# A helical minibinder against the RAB6-interacting golgin of asparagus

An arginine stands amid the alanine, valine and isoleucine side chains of a largely helical site on the RAB6-interacting golgin of Asparagus officinalis. It offers a binder both a positive charge to pair with and a long aliphatic stem to lie against.

The target sequence, which may represent one domain of the protein, is: MTELAVSRELQRTNLDSEVEPALSLAIISRAHHPGDLRKELSDKKARISALRKRHSATYAKIKGVASDIRGIEKTIARLEAELDQKKAQLAHYEDVRKELEHQSGQIYTKFCRTLHAAERTRKDIVATLPIEAELRKEIEGQVQAAHREKLSAFKSRLKTLKLMKPDV

The starting design is a minibinder of 72 residues: SSSSSSRRRRILRMIQKIDDFILDMAGNGDTTEDELNELISSIKEDNDDDEVVEAAIADLKEAFVLLSSLLS

Backbone model:
């Protein structure tokens, strides 16, 4: 703005008000032919006009670049706001992931406790049947062998389905 | 002897059915009281020894309550 205002002031005060009288005096003192003086003045006016046109065009380019800079600054501000929103969203999903991992650990622990209780309950049922000790011992041996094999297969299947994650 | 052998087989089969039910309940967690009652009926149908059968059923019902509590 200050540079532009100074440029305009120079255009108004320098060429039109101060130069024209001095130029006229210099031409009159050196010239021998009136037609040459008119041509010289006409050429100088055309040159001044061309310089004014170039200055105006340059000023328009400066304004265009200033507008582009403001546009880029607005785009940067928008992108910074979007980045902050994405960071908040990422933090939220990290919290959700942690909660799900905790819940998975609780489910796995409950399953292990239930399975242990099931094994104890089976043993207690056989131990309390009103049968002879020899028969009870035979039943315990046969049932335990079959149970262990089936239990191992069941645990393997759950691990394959990723339902039993040892997270802790 | 032959009667003793048959009794032994039926008791073994009963315990295997109970074991399968308990394992299935622990693994799936959606076993219902209707399924328990079906197992109880099957056990009574397959076995003649009322004393052994009633003891097994009583223990099975207690196990069902315990496991249901752990699963809930």
């Amino acid at each position: 703005m200050t540079e532009l205002a100074v440029s305009r002031e120079l255009q108004r005060t320098n060429l039109d008000s101060e130069v024209e009288p001095a130029l006229s005096l210099a031409i009159i003192s050196r010239a021998h032919h009136p037609g040459d003086l008119r041509k010289e003045l006409s050429d100088k006016k055309a040159r001044i006009s061309a310089l004014r046109k170039r200055h105006s065009a340059t000023y328009a380019k400066i304004k265009g670049v200033a507008s582009d800079i403001r546009g880029i600054e607005k785009t940067i501000a928008r992108l910074e706001a979007e980045l902050d929103q994405k960071k908040a969203q990422l933090a939220h999903y990290e919290d959700v992931r942690k909660e799900l991992e905790h819940q998975s650990g609780q489910i796995y622990t409950k399953f292990c406790r239930t399975l242990h209780a099931a094994e104890r309950t089976r043993k207690d049922i056989v131990a309390t049947l009103p049968i002879e000790a020899e028969l009870r011992k035979e039943i315990e041996g046969q049932v335990q062998a079959a149970h262990r094999e089936k239990l191992s297969a069941f645990k393997s299947r759950l691990k394959t389905l990723k339902l039993m994650k040892p997270d802790v | 002897s032959s009667s003793s052998s048959s009794r032994r087989r039926r008791i073994l089969r009963m315990i295997q059915k109970i074991d399968d039910f308990i394992l299935d309940m622990a693994g799936n967690g959606d076993t219902t009281e209707d399924e328990l009652n079906e197992l109880i009926s099957s056990i009574k149908e397959d076995n003649d020894d009322d004393e052994v059968v009633e003891a097994a059923i009583a223990d099975l019902k207690e196990a069902f309550v315990l496991l249901s509590s752990l699963l809930s």

Structures and outcomes are computed rather than measured, with binding judged by how a structure prediction model scores each variant's interface.

The arginine is target R122, and in the starting complex it forms a salt bridge with D19 on helix 1 of the binder. On the same helix, L12 and I15 meet a patch around target I139, while D20 and L23 engage target K150. Binder helix 3 runs alongside, from target P130 to T114. Each trial alters the best design so far, called the incumbent, and is compared with it. All replacements are in the binder.

## 1. V52→W

With V52→W, predicted binding is far weaker. In the incumbent, this valine near the start of helix 3 rests against P130 and I131 in a target loop. The variant cannot be placed on the target with confidence, so its contacts are unknown. The large indole may be hard to fit beside the loop in this design, and valine stays.

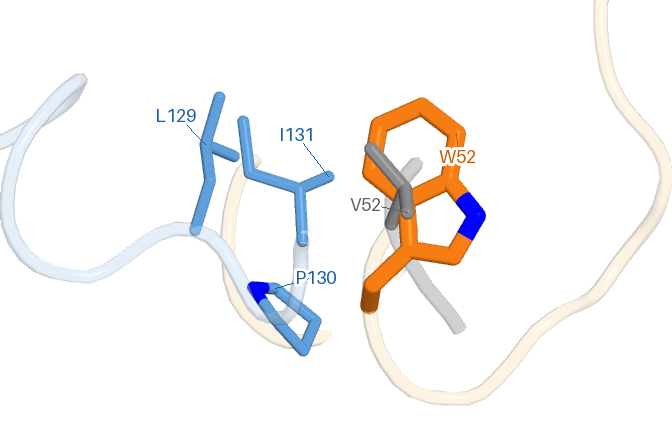
V52→W is shown with the variant laid onto the earlier design's pose, the old side chain in gray, the new in orange, and target L129, P130 and I131 in blue. Each close-up shows one of several predicted models, with close polar atoms joined by dashes; the text goes by what most predictions agree on, which may be fewer bonds.

## 2. A56→I

The A56→I variant is far inferior by the score. One turn further along helix 3, alanine only grazes target L129, and the isoleucine variant yields no reliable binding arrangement. A side chain branched at its β-carbon puts bulk close to the backbone, which may be awkward here, although there are no contacts to confirm this. The starting design remains the incumbent.

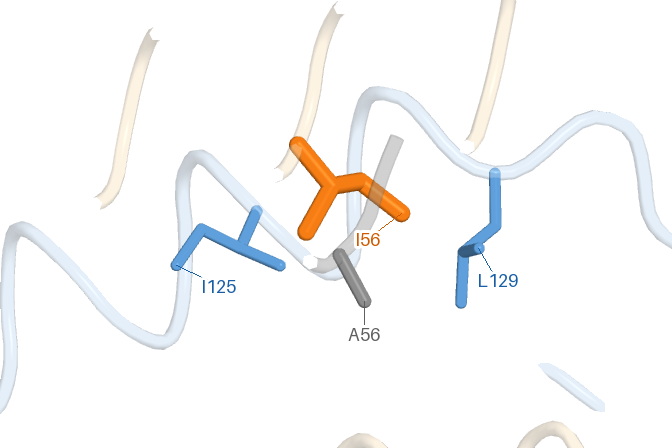
A56→I is drawn beside target I125 and L129.

## 3. N28→Y

N28→Y makes predicted binding stronger. The asparagine, on helix 1, has no consistent partner on the target, whereas tyrosine reaches target F154 at one end of the site. Packing between the two aromatic residues plausibly explains the gain. It comes despite losses on helix 3, where D59 gives up a hydrogen bond to target T128 and A63 no longer lies against target T121. Y28 is carried forward.

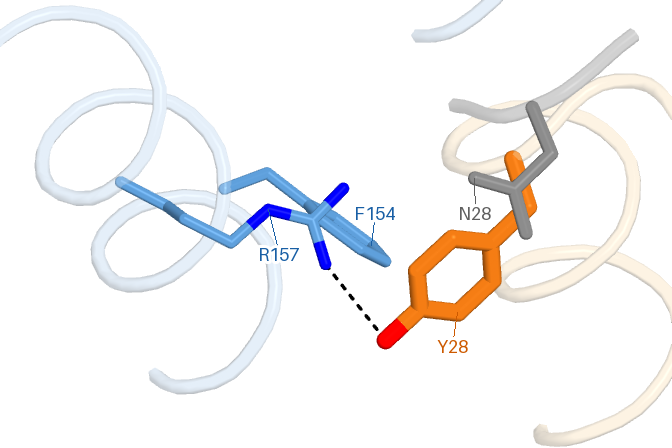
N28→Y appears with target F154 and R157.

## 4. G27→M/D59→G

The double replacement G27→M/D59→G is superior by the score. On helix 1, G27 only skims target F111, L115 and F154, while methionine extends a flexible, nonpolar chain against K150 and F154. On helix 3, removing the D59 side chain leaves little of its contact with target I125. Elsewhere, binder R7 gains a salt bridge to target E132, and binder R8 and A63 settle against target E138 and T121, respectively.

Filling the space beside F154 is an attractive explanation, and methionine also favors a helix more than glycine does. Neither replacement is tested alone, however, so the credit belongs to the pair. Both enter the incumbent.

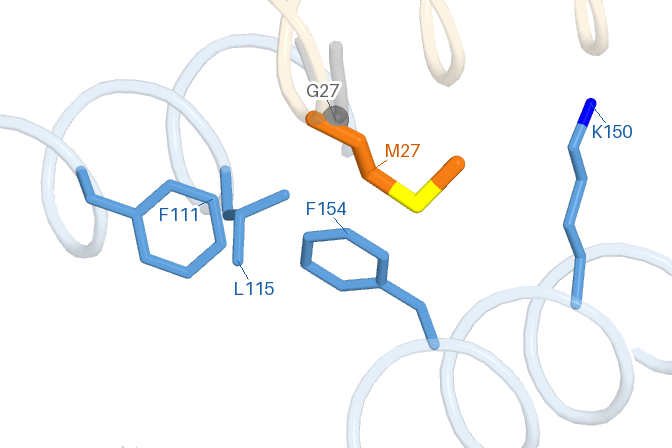
G27→M is shown among target F111, L115, K150 and F154.

## 5. A56→M

Predicted binding is essentially unchanged by A56→M. Alanine lies at the fringe of target I125 and L129, and methionine still only brushes L129. Binder I22 and V52 lose their respective contacts with target R122 and I131. Size alone seems not to explain the earlier result with isoleucine: an unbranched chain may bend away more easily, though the incumbent has also changed since then. Alanine is retained.

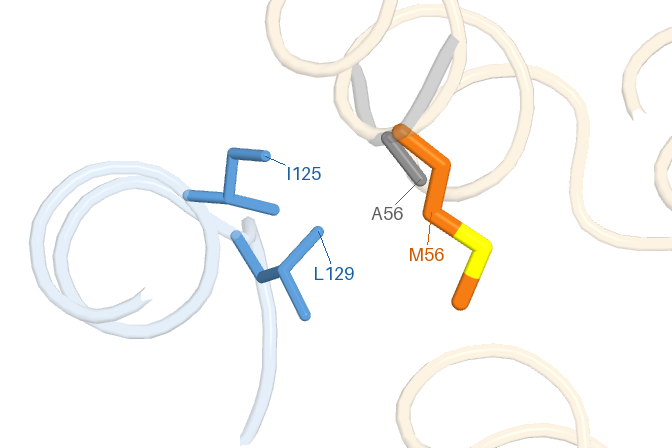
A56→M is drawn next to target I125 and L129.

## 6. D24→Q

D24→Q is about level with the incumbent by the score. The aspartate, on helix 1, forms a salt bridge with target K150. Neutral glutamine finds no lasting partner, and binder M27 also loses contact with that lysine. The bridge appears dispensable, perhaps because binder D20 offers K150 another carboxylate. The replacement is not adopted.

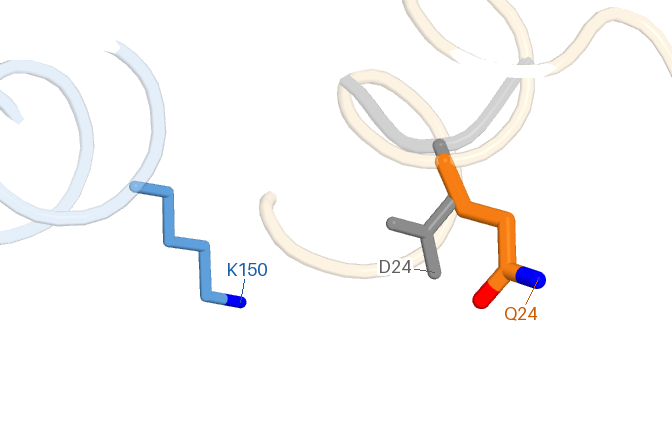
D24→Q is shown with target K150.

## 7. R7→Y

After R7→Y, predicted binding is much the same. Early in helix 1, a salt bridge with target E132 is exchanged for ring packing against target L135. Binder I15 gains target V126, while binder R8, I22 and A55 each lose a packing contact. The ionic and nonpolar options may be of similar worth at this edge of the site, and arginine stays.

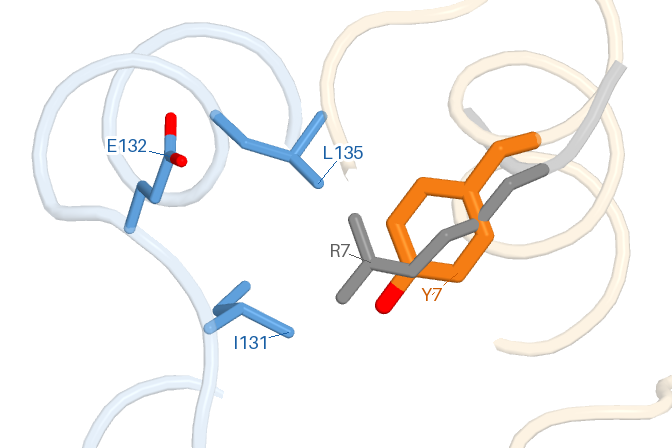
R7→Y appears beside target I131, E132 and L135.

## 8. I22→Y

The I22→Y variant is neither superior nor inferior by the score. Isoleucine, on helix 1, sits against target A118 and R122, but the larger tyrosine makes only glancing contact with A118 and T121. Binder I15 and D19 gain packing with target V126 and H147, respectively, as binder R8, V52 and A55 lose some of theirs. The ring seems to be accommodated without improving the fit, and the incumbent stands.

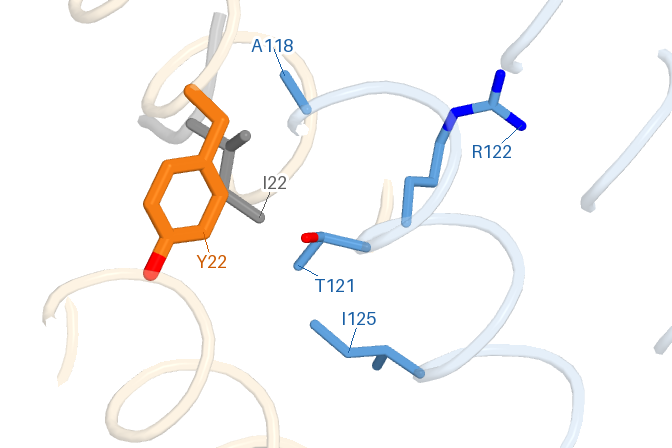
I22→Y is drawn with target A118, T121, R122 and I125.

## 9. I11→V

I11→V leaves predicted binding about where it was. This helix 1 isoleucine is only marginally in contact with target I131, L135 and I139. Valine, one carbon smaller, remains loosely near the last two. Trimming a side chain that is so lightly engaged probably sacrifices little buried surface. Isoleucine is kept.

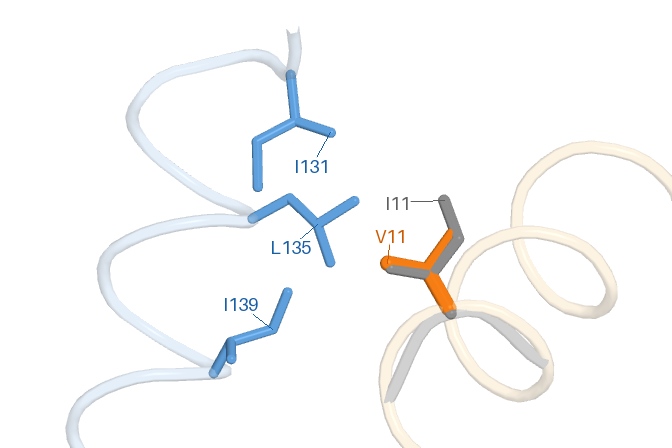
I11→V is shown near target I131, L135 and I139.

## 10. I15→V/D19→Q

By the score, I15→V/D19→Q is comparable to the incumbent. Both positions face the middle of the site from helix 1. Valine keeps target I139 and V143 but no longer reaches L129. Glutamine preserves the packing against target R122 and V143 and makes a hydrogen bond to R122 in place of the salt bridge, while binder I22 loses contact with that arginine. A neutral polar partner thus appears adequate for R122, at least in this combination. Neither replacement is carried forward.

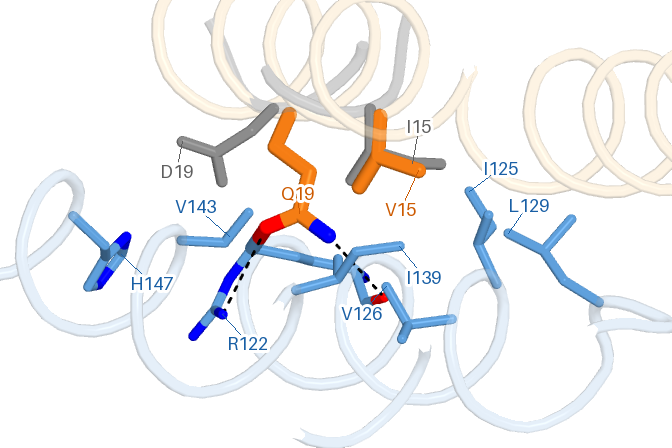
I15→V/D19→Q is shown with target R122, I125, V126, L129, I139, V143 and H147.

## 11. V52→Y

V52→Y produces no appreciable change in predicted binding. Tyrosine lies against target P130 and I131 as valine does, although nearby binder A55 loses its contact with P130. Position 52 can therefore hold an aromatic ring in the model. The contrast with tryptophan could reflect either the smaller ring or the replacements acquired since the first trial. Valine remains.

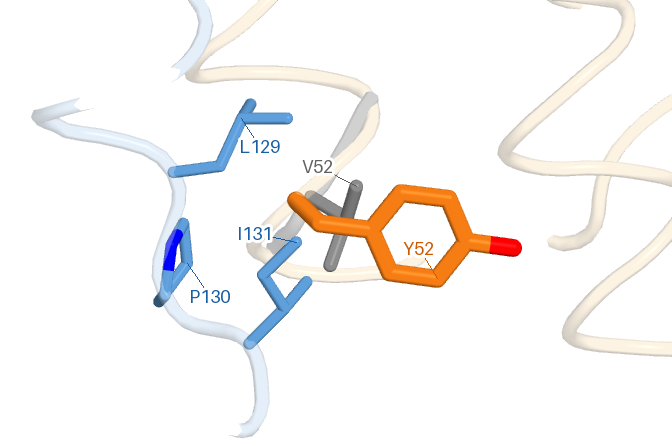
V52→Y is drawn beside target L129, P130 and I131.

## 12. L12→I

With L12→I, the design roughly matches the incumbent by the score. Leucine, on helix 1, contacts target I139 and Q142, whereas its isomer contacts L135, E138 and I139. Binder R8 no longer packs against target E138, nor binder I15 against target V143. Moving the branch point seems to redistribute packing around I139 with no net benefit, so leucine stays.

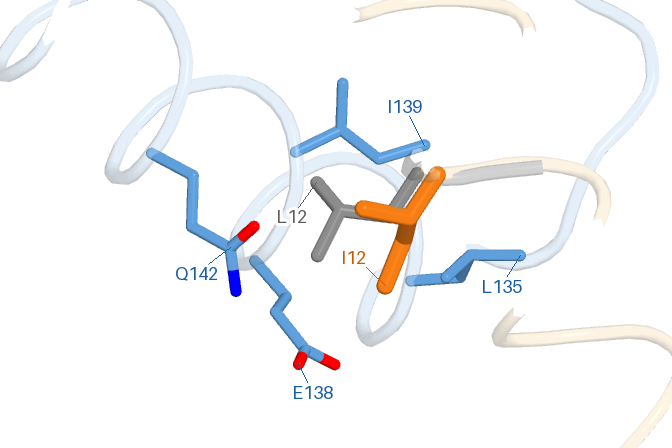
L12→I appears among target L135, E138, I139 and Q142.

## 13. A26→F

Predicted binding is weaker with A26→F. The alanine methyl group on helix 1 fits against target T114 and L115. Phenylalanine keeps T114 but meets A117 and A118 instead of L115. Although binder I15 gains target V126, binder Y28 parts from target F154, and binder I22 and A55 also lose contacts. The ring may act as a wedge where the helices approach closely, disturbing the packing around it. Alanine is retained.

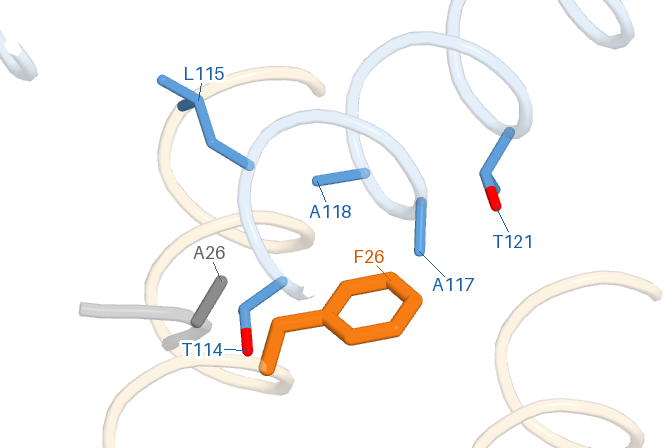
A26→F is shown with target T114, L115, A117, A118 and T121.

## 14. I22→L

I22→L is superior by the score. Leucine keeps the contact with target A118 and loses the one with R122, so its own contacts do not explain the result. The gains lie earlier on helix 1, where I11 now meets target I139 and I15 adds target R122 and V126; on helix 3, A55 loses target P130.

Leucine suits a helix better than isoleucine and may let this one seat more closely. The V126 contact is unlikely to be sufficient, since it also appears in variants that bring no improvement. L22 joins the incumbent.

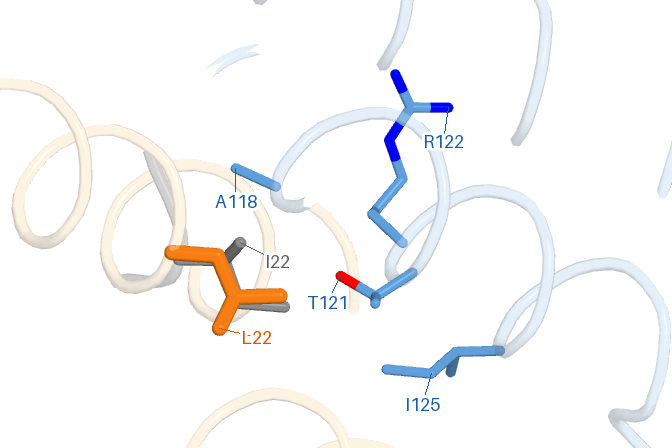
I22→L is drawn among target A118, T121, R122 and I125.

## 15. L23→S

L23→S gives weaker predicted binding. On helix 1, leucine lies against target H147 and K150, whose ring and aliphatic stem can both support a nonpolar side chain. The short, polar serine scarcely reaches K150. Binder I11, I15 and L22 also lose contact with target I139, R122 and A118, respectively, which suggests that L23 helps to position much of the helix. The incumbent is unchanged.

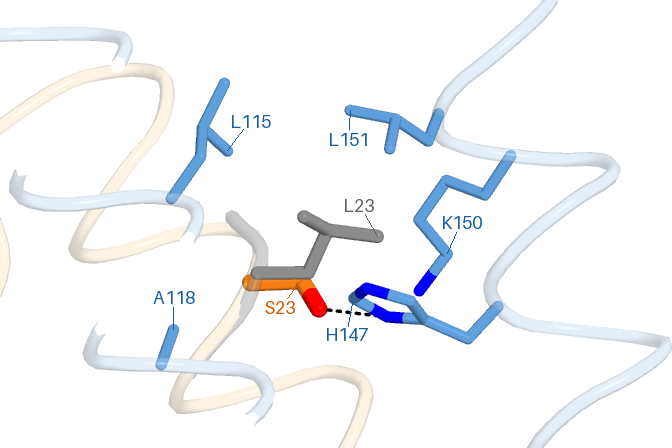
L23→S appears with target L115, A118, H147, K150 and L151.

## 16. L23→A/L60→M

The pair L23→A/L60→M is inferior by the score. Alanine holds on to target K150 but not H147, while position 60 on helix 3 only grazes target I125 with either side chain. Binder L22 gains target R122, but binder I11 loses target I139, and binder I15 loses target R122 and V143. Shortening residue 23 would fit the result with serine, although an effect of M60 cannot be excluded. Neither replacement is kept.

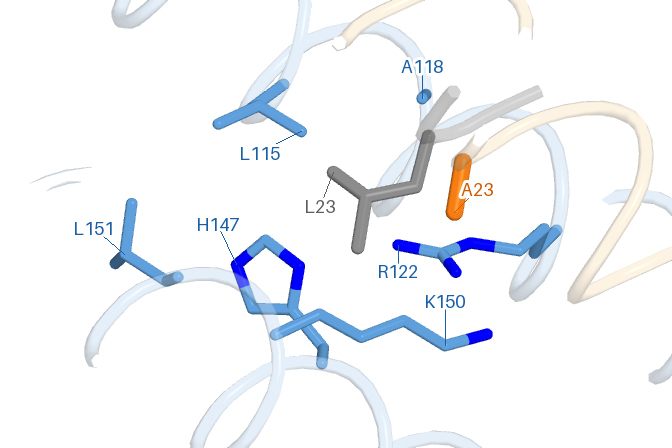
L23→A is shown among target L115, A118, R122, H147, K150 and L151.

## The final design and what the target favors

The best design overall is that of trial 14, which carries I22→L/G27→M/N28→Y/D59→G. Its predicted binding is far stronger than that of the starting design, and its interface is modelled with confidence.

Its sequence is: SSSSSSRRRRILRMIQKIDDFLLDMAMYGDTTEDELNELISSIKEDNDDDEVVEAAIAGLKEAFVLLSSLLS

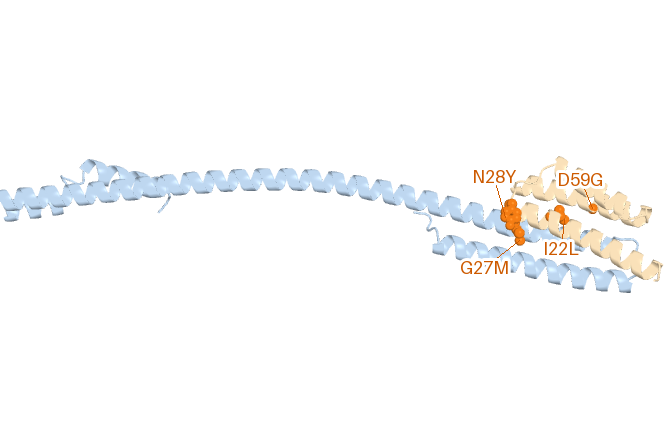
The whole final complex is shown with the target in pale blue, the binder in pale orange, and the side chains that differ from the start as orange spheres.

The predictions favor a binder whose helix 1 presents a long nonpolar face with polar partners for the target's charges. Aliphatic residues at binder positions 11, 12 and 15 cover the patch around target I139 and tolerate modest changes of shape. Leucine is preferred at 22, against target A118, and at 23, against target H147 and K150. Beyond these, the favored arrangement is a small residue at 26 and an aromatic one at 28, beside target F154. Methionine at 27 adds to that packing, though its benefit is seen only together with glycine at 59.

Binder R7, D19 and D24 pair with target E132, R122 and K150, respectively, yet each charge is removed in one trial without a clear predicted cost. Helix 3 supplies further packing through V52, A63, L67 and L71, of which only V52 is varied. The predictions argue against shortening L23 or placing a bulky ring at 26. They also disfavor tryptophan at 52 and isoleucine at 56, at least in the starting design, and show no advantage in going beyond valine and alanine at those positions.